The target is the hydrogenase maturation protein HypC from Rhodobacter.

Target sequence: MCLGVPVQIEALLEGQMAQVTLEGNARKISVAMIEAPALGDYVTVHAGMAWDKLEPEEAQEILAAIELACLPPGAIV

Starting nanobody (VHH), numbered sequentially along its chain: QVQLQESGGGLVQAGGSLRLSCAASGSISDDSYMTWYRQAPGKQREWVATMYNEEVFVYASSVEGRFTLSRDNAKNTVYLQMNSLKPEDTAVYYCNLREPGGSYWGQGTQVTVSS

Predicted structure:
């Protein structure tokens, strides 16, 4: 189960909100707790709110490793 | 509230090894991130290695192949085994725990690698 994965900010919205893709679906989350949120930032999310930023290299390595572990069996080359 | 305490730092010659420990004072949730960062004087904090959910281990390119994470769940402790140390590894090493809704930091442990 791939819960708690980092998500990337795809758009900054009014009201300290941001658009992300979560489990394949576009979602709006609050970035009110994040200092200076920007397009492309990776964040941890809980209860519709971003709580912390991750360094880009860290987030990318986690996502690559998690996607391998979470891929459907037929998706692995 | 979770409190983290790092230990195992010290002075070591280049090529040597150290094992850092990060002990948590309470239960650690599933879906947590246990991360090591380091900061050298006058530089920004740098990501070193992360353990996600006990089973996913990722490393910064600068340390991959030399540093290894491990965990002792009975002691709520994460270890960073640092081999083939270089002077460039000299820094204060910090342990970080990210859980849903929270982020916690230790006080840091000094690692000094002499040439």
């Amino acid at each position: 189960m791939c819960l708690g994965v980092p998500v990337q900010i795809e758009a900054l919205l009014e009201g300290q909100m941001a658009q992300v893709t979560l489990e394949g679906n576009a979602r709006k989350i609050s970035v009110a707790m994040i200092e200076a949120p920007a397009l492309g930032d990776y964040v941890t999310v809980h209860a519709g709110m971003a709580w912390d930023k991750l360094e880009p290299e860290e987030a990318q390595e986690i996502l690559a490793a998690i996607e391998l572990a979470c891929l459907p069996p037929g998706a692995i080359v | 509230q979770v409190q983290l305490q790092e230990s195992g730092g010290g002075l070591v010659q280049a090529g040597g090894s150290l094992r850092l420990s990060c002990a948590a004072s309470g239960s650690i949730s599933d879906d947590s991130y246990m991360t090591w960062y380091r900061q050298a004087p006058g530089k920004q904090r740098e990501w070193v290695a992360t353990m996600y959910n006990e089973e996913v281990f990722v490393y910064a390119s600068s340390v991959e192949g030399r540093f290894t994470l491990s965990r002792d769940n009975a002691k709520n402790t994460v270890y960073l085994q640092m081999n083939s140390l270089k002077p460039e590894d000299t820094a204060v090493y910090y342990c970080n725990l990210r859980e849903p809704g929270g982020s916690y930091w230790g006080q840091g442990t000094q690692v000094t690698v002499s040439s």

Every structure and binding outcome described here is computed, not measured.

The first mutant carries the swaps Y33D in CDR1 and G101S in CDR3, and it ranks far lower than the starting design. Binder Y33 originally hydrogen-bonds to the backbone of target G4 and rests against target P6, T44 and I62, while binder G101 only grazes target W51. The mutant cannot be placed reliably. Trading an aromatic ring for a short acid beside nonpolar residues is a plausible cause, although the swaps are not separated.

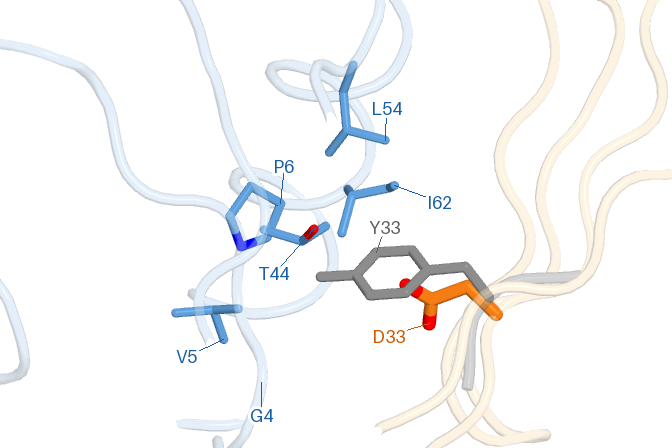
Y33D overlaid on the earlier pose, with the old side chain gray, the new one orange and target residues, including G4, P6, T44 and I62, blue. The close-ups each come from a single predicted structure, whose polar contacts are dashed; some don't hold up in repeat predictions, and the text doesn't count them.

With V58P in CDR2 and E99Q in CDR3, predicted affinity decreases sharply from that of the starting design. Binder V58 lies against target E61 and I62, whereas binder E99 has no lasting contact. No dependable binding geometry emerges, possibly because proline disturbs the CDR2 backbone where it meets the target helix.

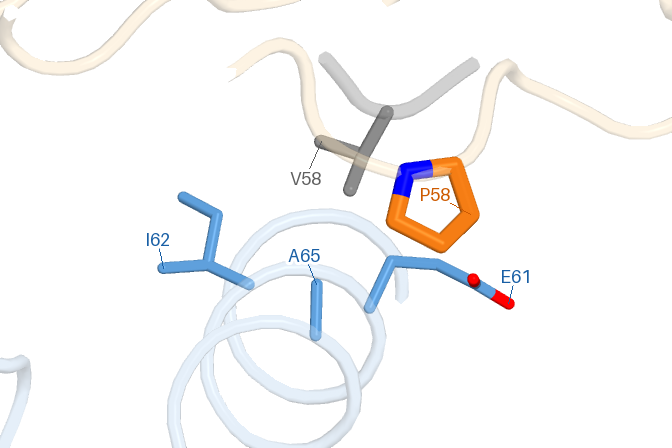
V58P overlaid on the earlier pose, beside target E61, I62 and A65.

Combining Y33F, T50I and G101Y is predicted to weaken binding. The first two swaps remove the hydroxyls that hydrogen-bond to the target's G4 backbone and E58, respectively, and the third adds bulk near target W51. Any of these could matter, but the mutant's position on the target is too uncertain to tell.

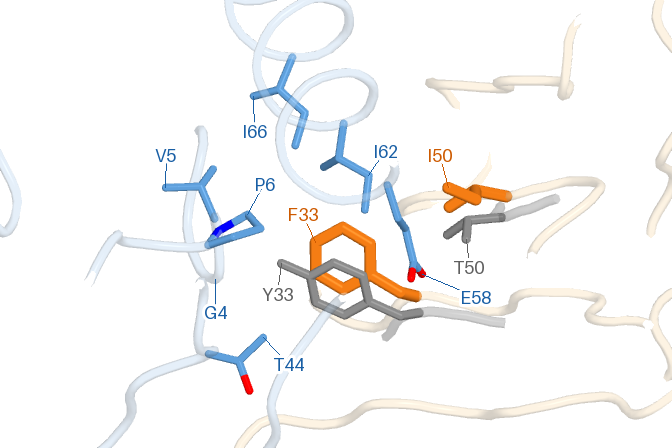
Y33F and T50I, with target G4, P6, T44, E58 and I62.

The mutant with T50M and R98Y is much less likely to bind, by the model. In the starting design, binder R98 forms salt bridges with target D52 and E58 and a hydrogen bond to the target K53 backbone, and binder T50 also bonds to that E58. The new contacts are unresolved, but neither replacement is positively charged, so this acidic patch probably loses its partners.

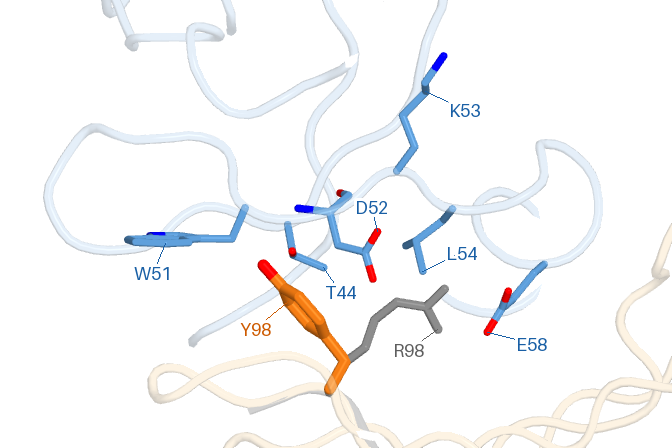
R98Y overlaid on the earlier pose, near target D52, K53, L54 and E58.

For R98T with G101I, the predicted effect is strongly negative. Threonine is short and neutral and cannot reproduce the arginine's salt bridges, while isoleucine replaces a flexible glycine in CDR3. No reliable complex is obtained, so the lost charge is only a suspected cause. The starting design remains the current lead.

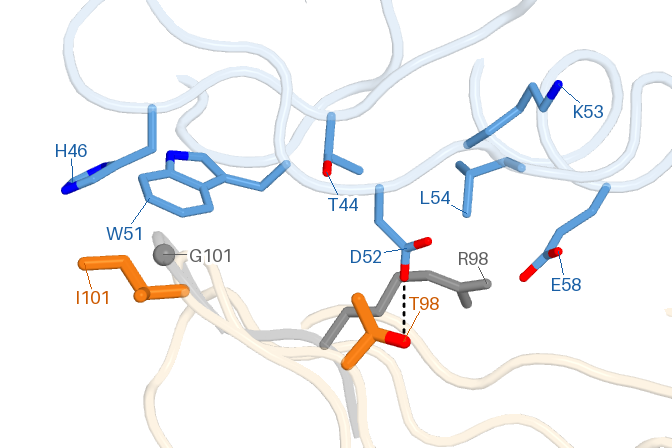
R98T and G101I, with target H46, W51, D52 and E58.

A mutant bearing D31I, T35R and E55V ranks higher and becomes the current lead. Where binder T35 offers a hydrogen bond to target E58, R35 forms salt bridges with both target D52 and E58. Binder position 31 loses its contact with target L3, and binder position 55 has no stable contact before or after. The nanobody shifts, and its Y33 leaves target G4, P6 and T44 to lie against target W51 and D52, hydrogen-bonding to the latter. A long, positive side chain between two acids is the likeliest source of the gain, though it is not tested alone.

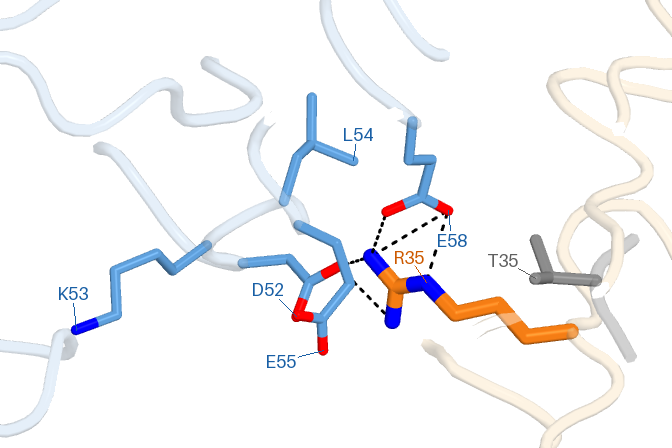
T35R, with target D52, K53, L54, E55 and E58.

Introducing R35L and R98Q into this lead is predicted to weaken binding greatly. Both binder arginines pair with target D52, and R35 also pairs with target E58. Leucine and glutamine supply no countercharge to these acids, which may be why the mutant finds no well-defined position on the target.

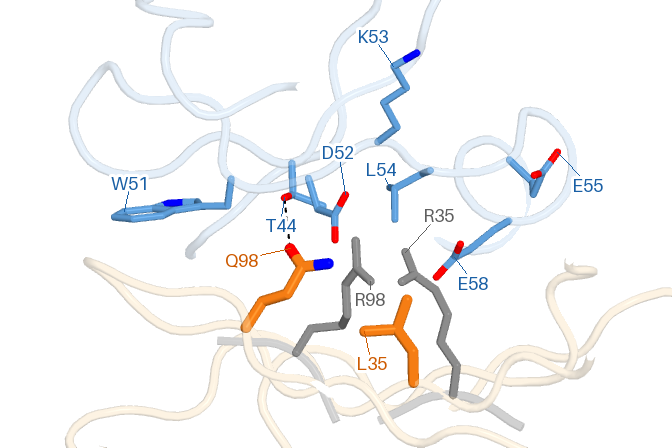
R35L and R98Q, with target W51, D52, E55 and E58.

Y33D together with R35N ranks far lower than the current lead. The contacts of binder Y33 with target L3, W51 and D52 give way to an aspartate with no consistent partner, and binder N35 merely brushes target E58. The nanobody moves, its Y37 switching its hydrogen bond from target E55 to E58 and its Y52 leaving target P6. Loss of the ring and of the salt bridges may both contribute.

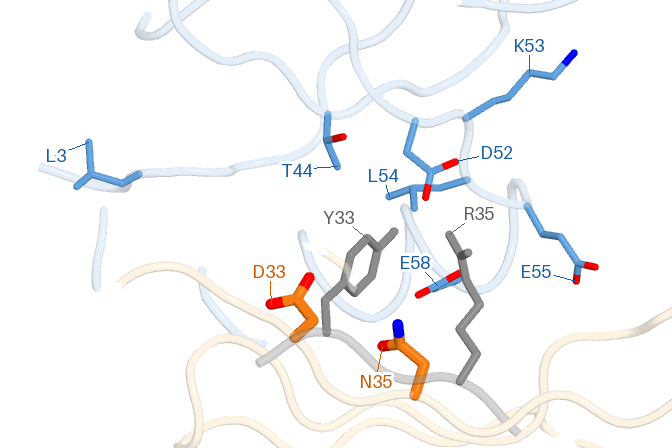
Y33D and R35N, with target L3, T44, D52 and E58.

When N53L, V58E and E99K are made together, predicted affinity decreases steeply. In the lead, binder N53 touches target L3, binder V58 sits against target E61 and I62, and binder E99 skims target W51. The mutant's placement is uncertain. One possible reason is that the new glutamate at binder position 58 is repelled by target E61.

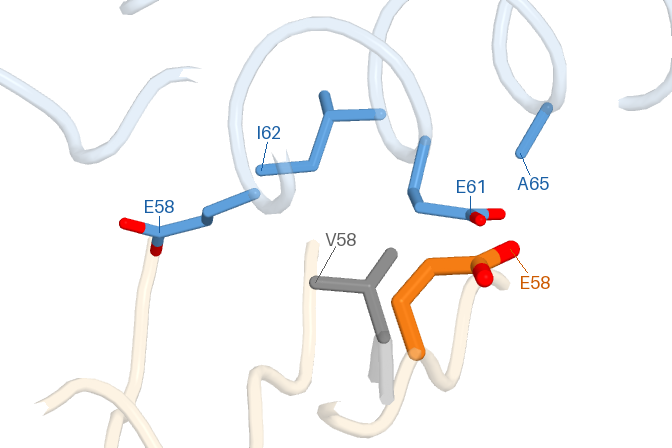
V58E, with the target's E58, E61, I62 and A65.

The CDR2 swaps T50S and Y52L have a negative predicted effect. Binder Y52 spreads across target L3, P6, T44, I62 and I66 and hydrogen-bonds to the target G4 backbone, whereas leucine only rests against G4. Binder S50 keeps the hydrogen bond to target E58 but loses threonine's packing there. Binder Y33 also gives up target D52 for target G4, E58 and I62. The smaller side chains appear to fill this part of the interface less well.

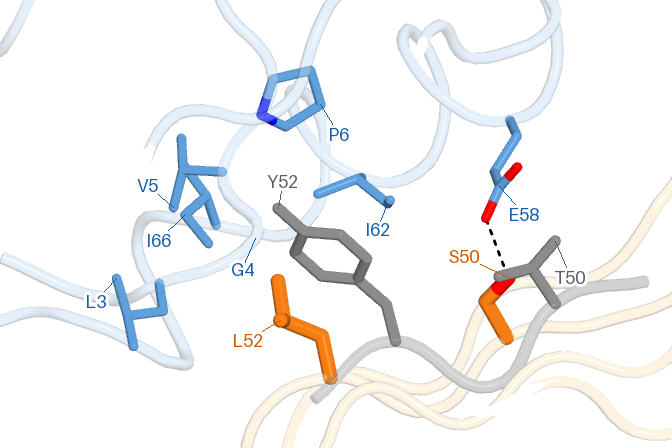
Y52L and T50S, with target L3, G4, P6, E58, I62 and I66.

The mutant with N53S and V56I is more likely to bind, by the model, and takes over as the current lead. Binder V56 scarcely reaches target A65 and I66, but the larger isoleucine settles against both. Binder S53 touches target L3 more lightly than the asparagine does, and binder P100 gains contact with target H46. Fuller coverage of the helix's nonpolar surface is a reasonable explanation, although the gain belongs to the pair.

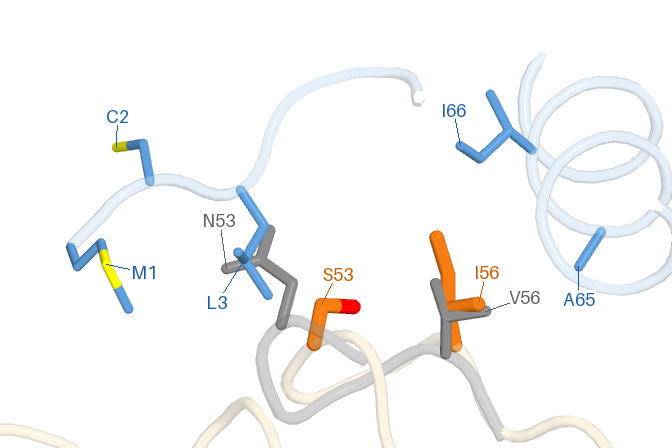
V56I and N53S, with target L3, A65 and I66.

Adding F57Q and E99Q is predicted to strengthen binding, and both swaps enter the current lead. Binder position 57 has no persistent contact in either form, and position 99 only grazes the target, at M1 and W51 before and at W51 after. These contacts do not explain the result. Elsewhere, binder I31 comes to rest on target H46 and W51, binder Y33 gains a hydrogen bond to target T44, and binder P100 leaves target M1.

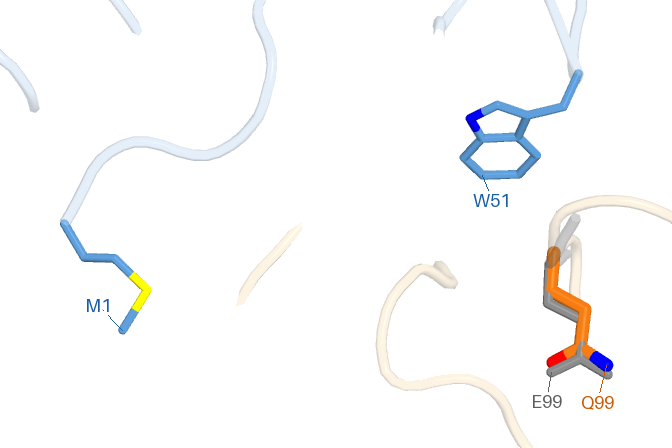
E99Q, with target M1 and W51.

The combination of I31L, R35N and S53Q ranks far lower. The salt bridges from binder position 35 to target D52 and E58 dwindle to a faint contact with E58. Binder L31 keeps target H46 but exchanges target W51 for L3, and binder Q53 only skirts the target's N-terminus. As the nanobody shifts, its Y33 loses its hydrogen bonds to target T44 and D52. Both mutants containing R35N thus fare poorly, which suggests that asparagine lacks the necessary reach and charge.

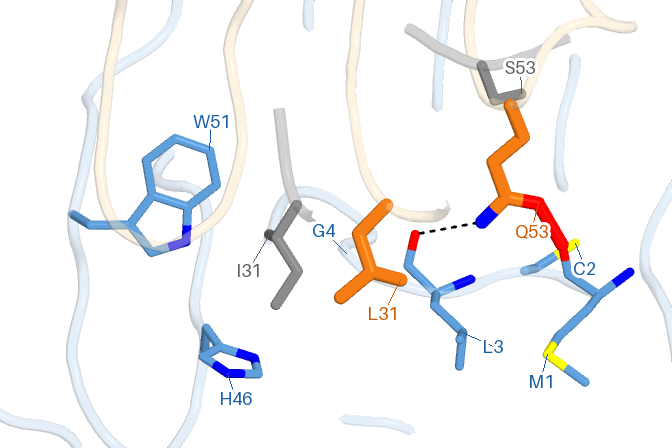
I31L and S53Q, with target M1, C2, L3, H46 and W51.

With S32A, R35T and V58P, the nanobody is far less likely to bind, by the model. Binder T35 hardly reaches target E58, and binder A32 loses serine's marginal contact with target W51. Binder P58 still lies against target E61 and I62, as valine does, so the contacts point more toward the missing salt bridges than toward the proline. Hydrogen bonds from binder Y33 to target T44 and from binder S61 to target E57 also disappear.

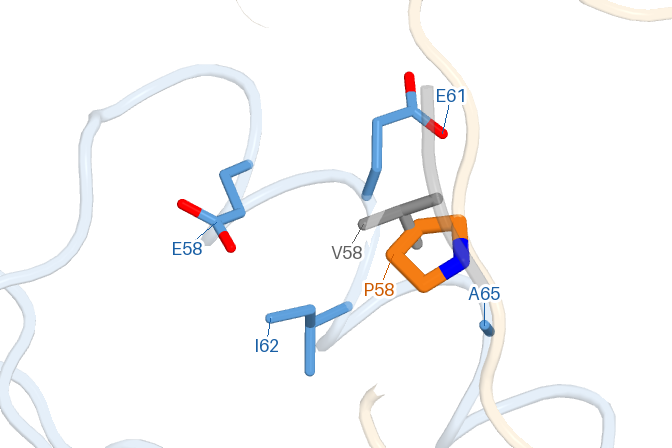
V58P, with target E58, E61, I62 and A65.

For I31D, R35T and Q99R, the predicted effect is large and negative. Binder T35 hydrogen-bonds to target E58 but does not engage target D52, and binder position 31 moves from target H46 and W51 to L3. The pose changes, drawing binder Y33 away from target T44 and W51. The new binder R99 finds no steady partner, so an arginine there apparently cannot stand in for one at position 35.

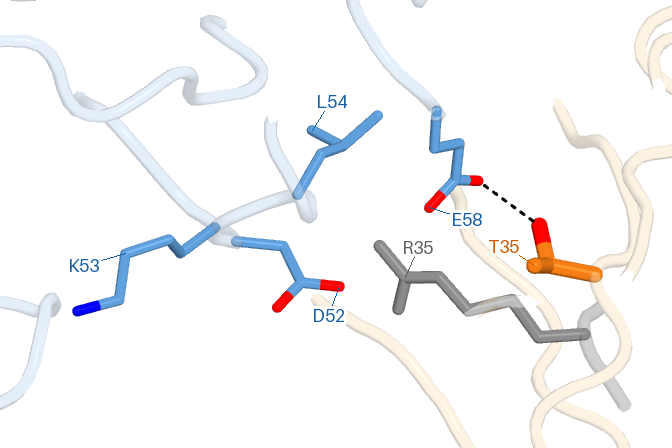
R35T, with target D52, K53, L54 and E58.

Pairing S32A with R35T makes predicted affinity decrease sharply. A hydrogen bond to target E58 replaces the salt bridges of binder R35, and although binder R98 gains a salt bridge to E58, hydrogen bonds to target T44 and E57 are again lost. Because binder S32 has only a glancing contact with target W51 to lose, removal of the arginine is the more probable cause.

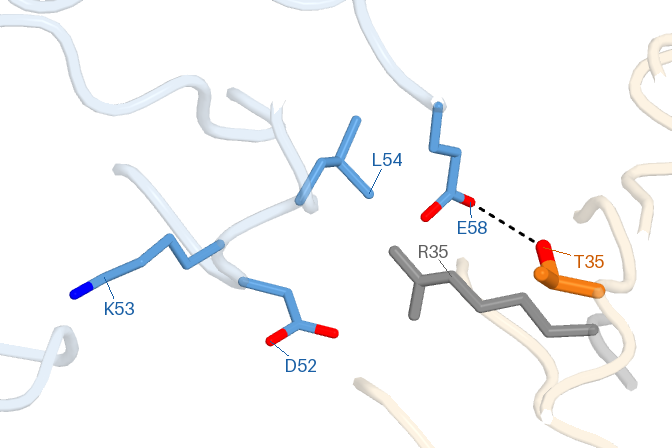
R35T beside target D52, K53, L54 and E58.

The best design overall carries D31I, T35R, N53S, E55V, V56I, F57Q and E99Q. It ranks far higher than the starting design, and its interface is predicted with confidence.

Final sequence: QVQLQESGGGLVQAGGSLRLSCAASGSISDISYMRWYRQAPGKQREWVATMYSEVIQVYASSVEGRFTLSRDNAKNTVYLQMNSLKPEDTAVYYCNLRQPGGSYWGQGTQVTVSS

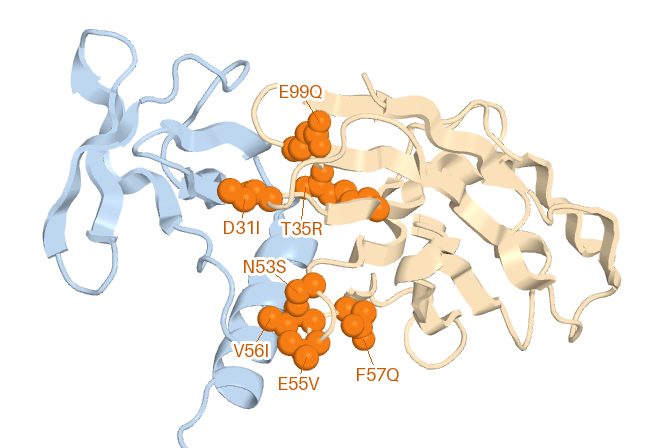
The whole final complex, with the target pale blue, the binder pale orange and the side chains that differ from the start as orange spheres.

Against HypC, the predictions favor long, positive side chains facing target D52 and E58. Binder R35 bridges both acids, and binder R98 reinforces the pairing with D52. Around them, hydroxyl-bearing binder residues supply hydrogen bonds: T50 to target E58, Y37 to target E55 and S61 to target E57. Tyrosine is favored at binder positions 33 and 52, where it offers both a broad ring and a hydroxyl. Y33 engages target T44, W51 and D52, while Y52 covers target L3, P6, T44 and I62 and bonds to the G4 backbone.

Nonpolar side chains complete the modelled interface, with binder W47, I56 and V58 along the target helix from E57 to I66, and binder I31 and P100 against target H46 and W51. The predictions disfavor designs that replace either arginine with a neutral residue, shrink either of the tyrosines at 33 and 52, or put an acid at binder position 33 or an acid or proline at 58. Since every mutant combines swaps, these preferences for single positions remain inferences.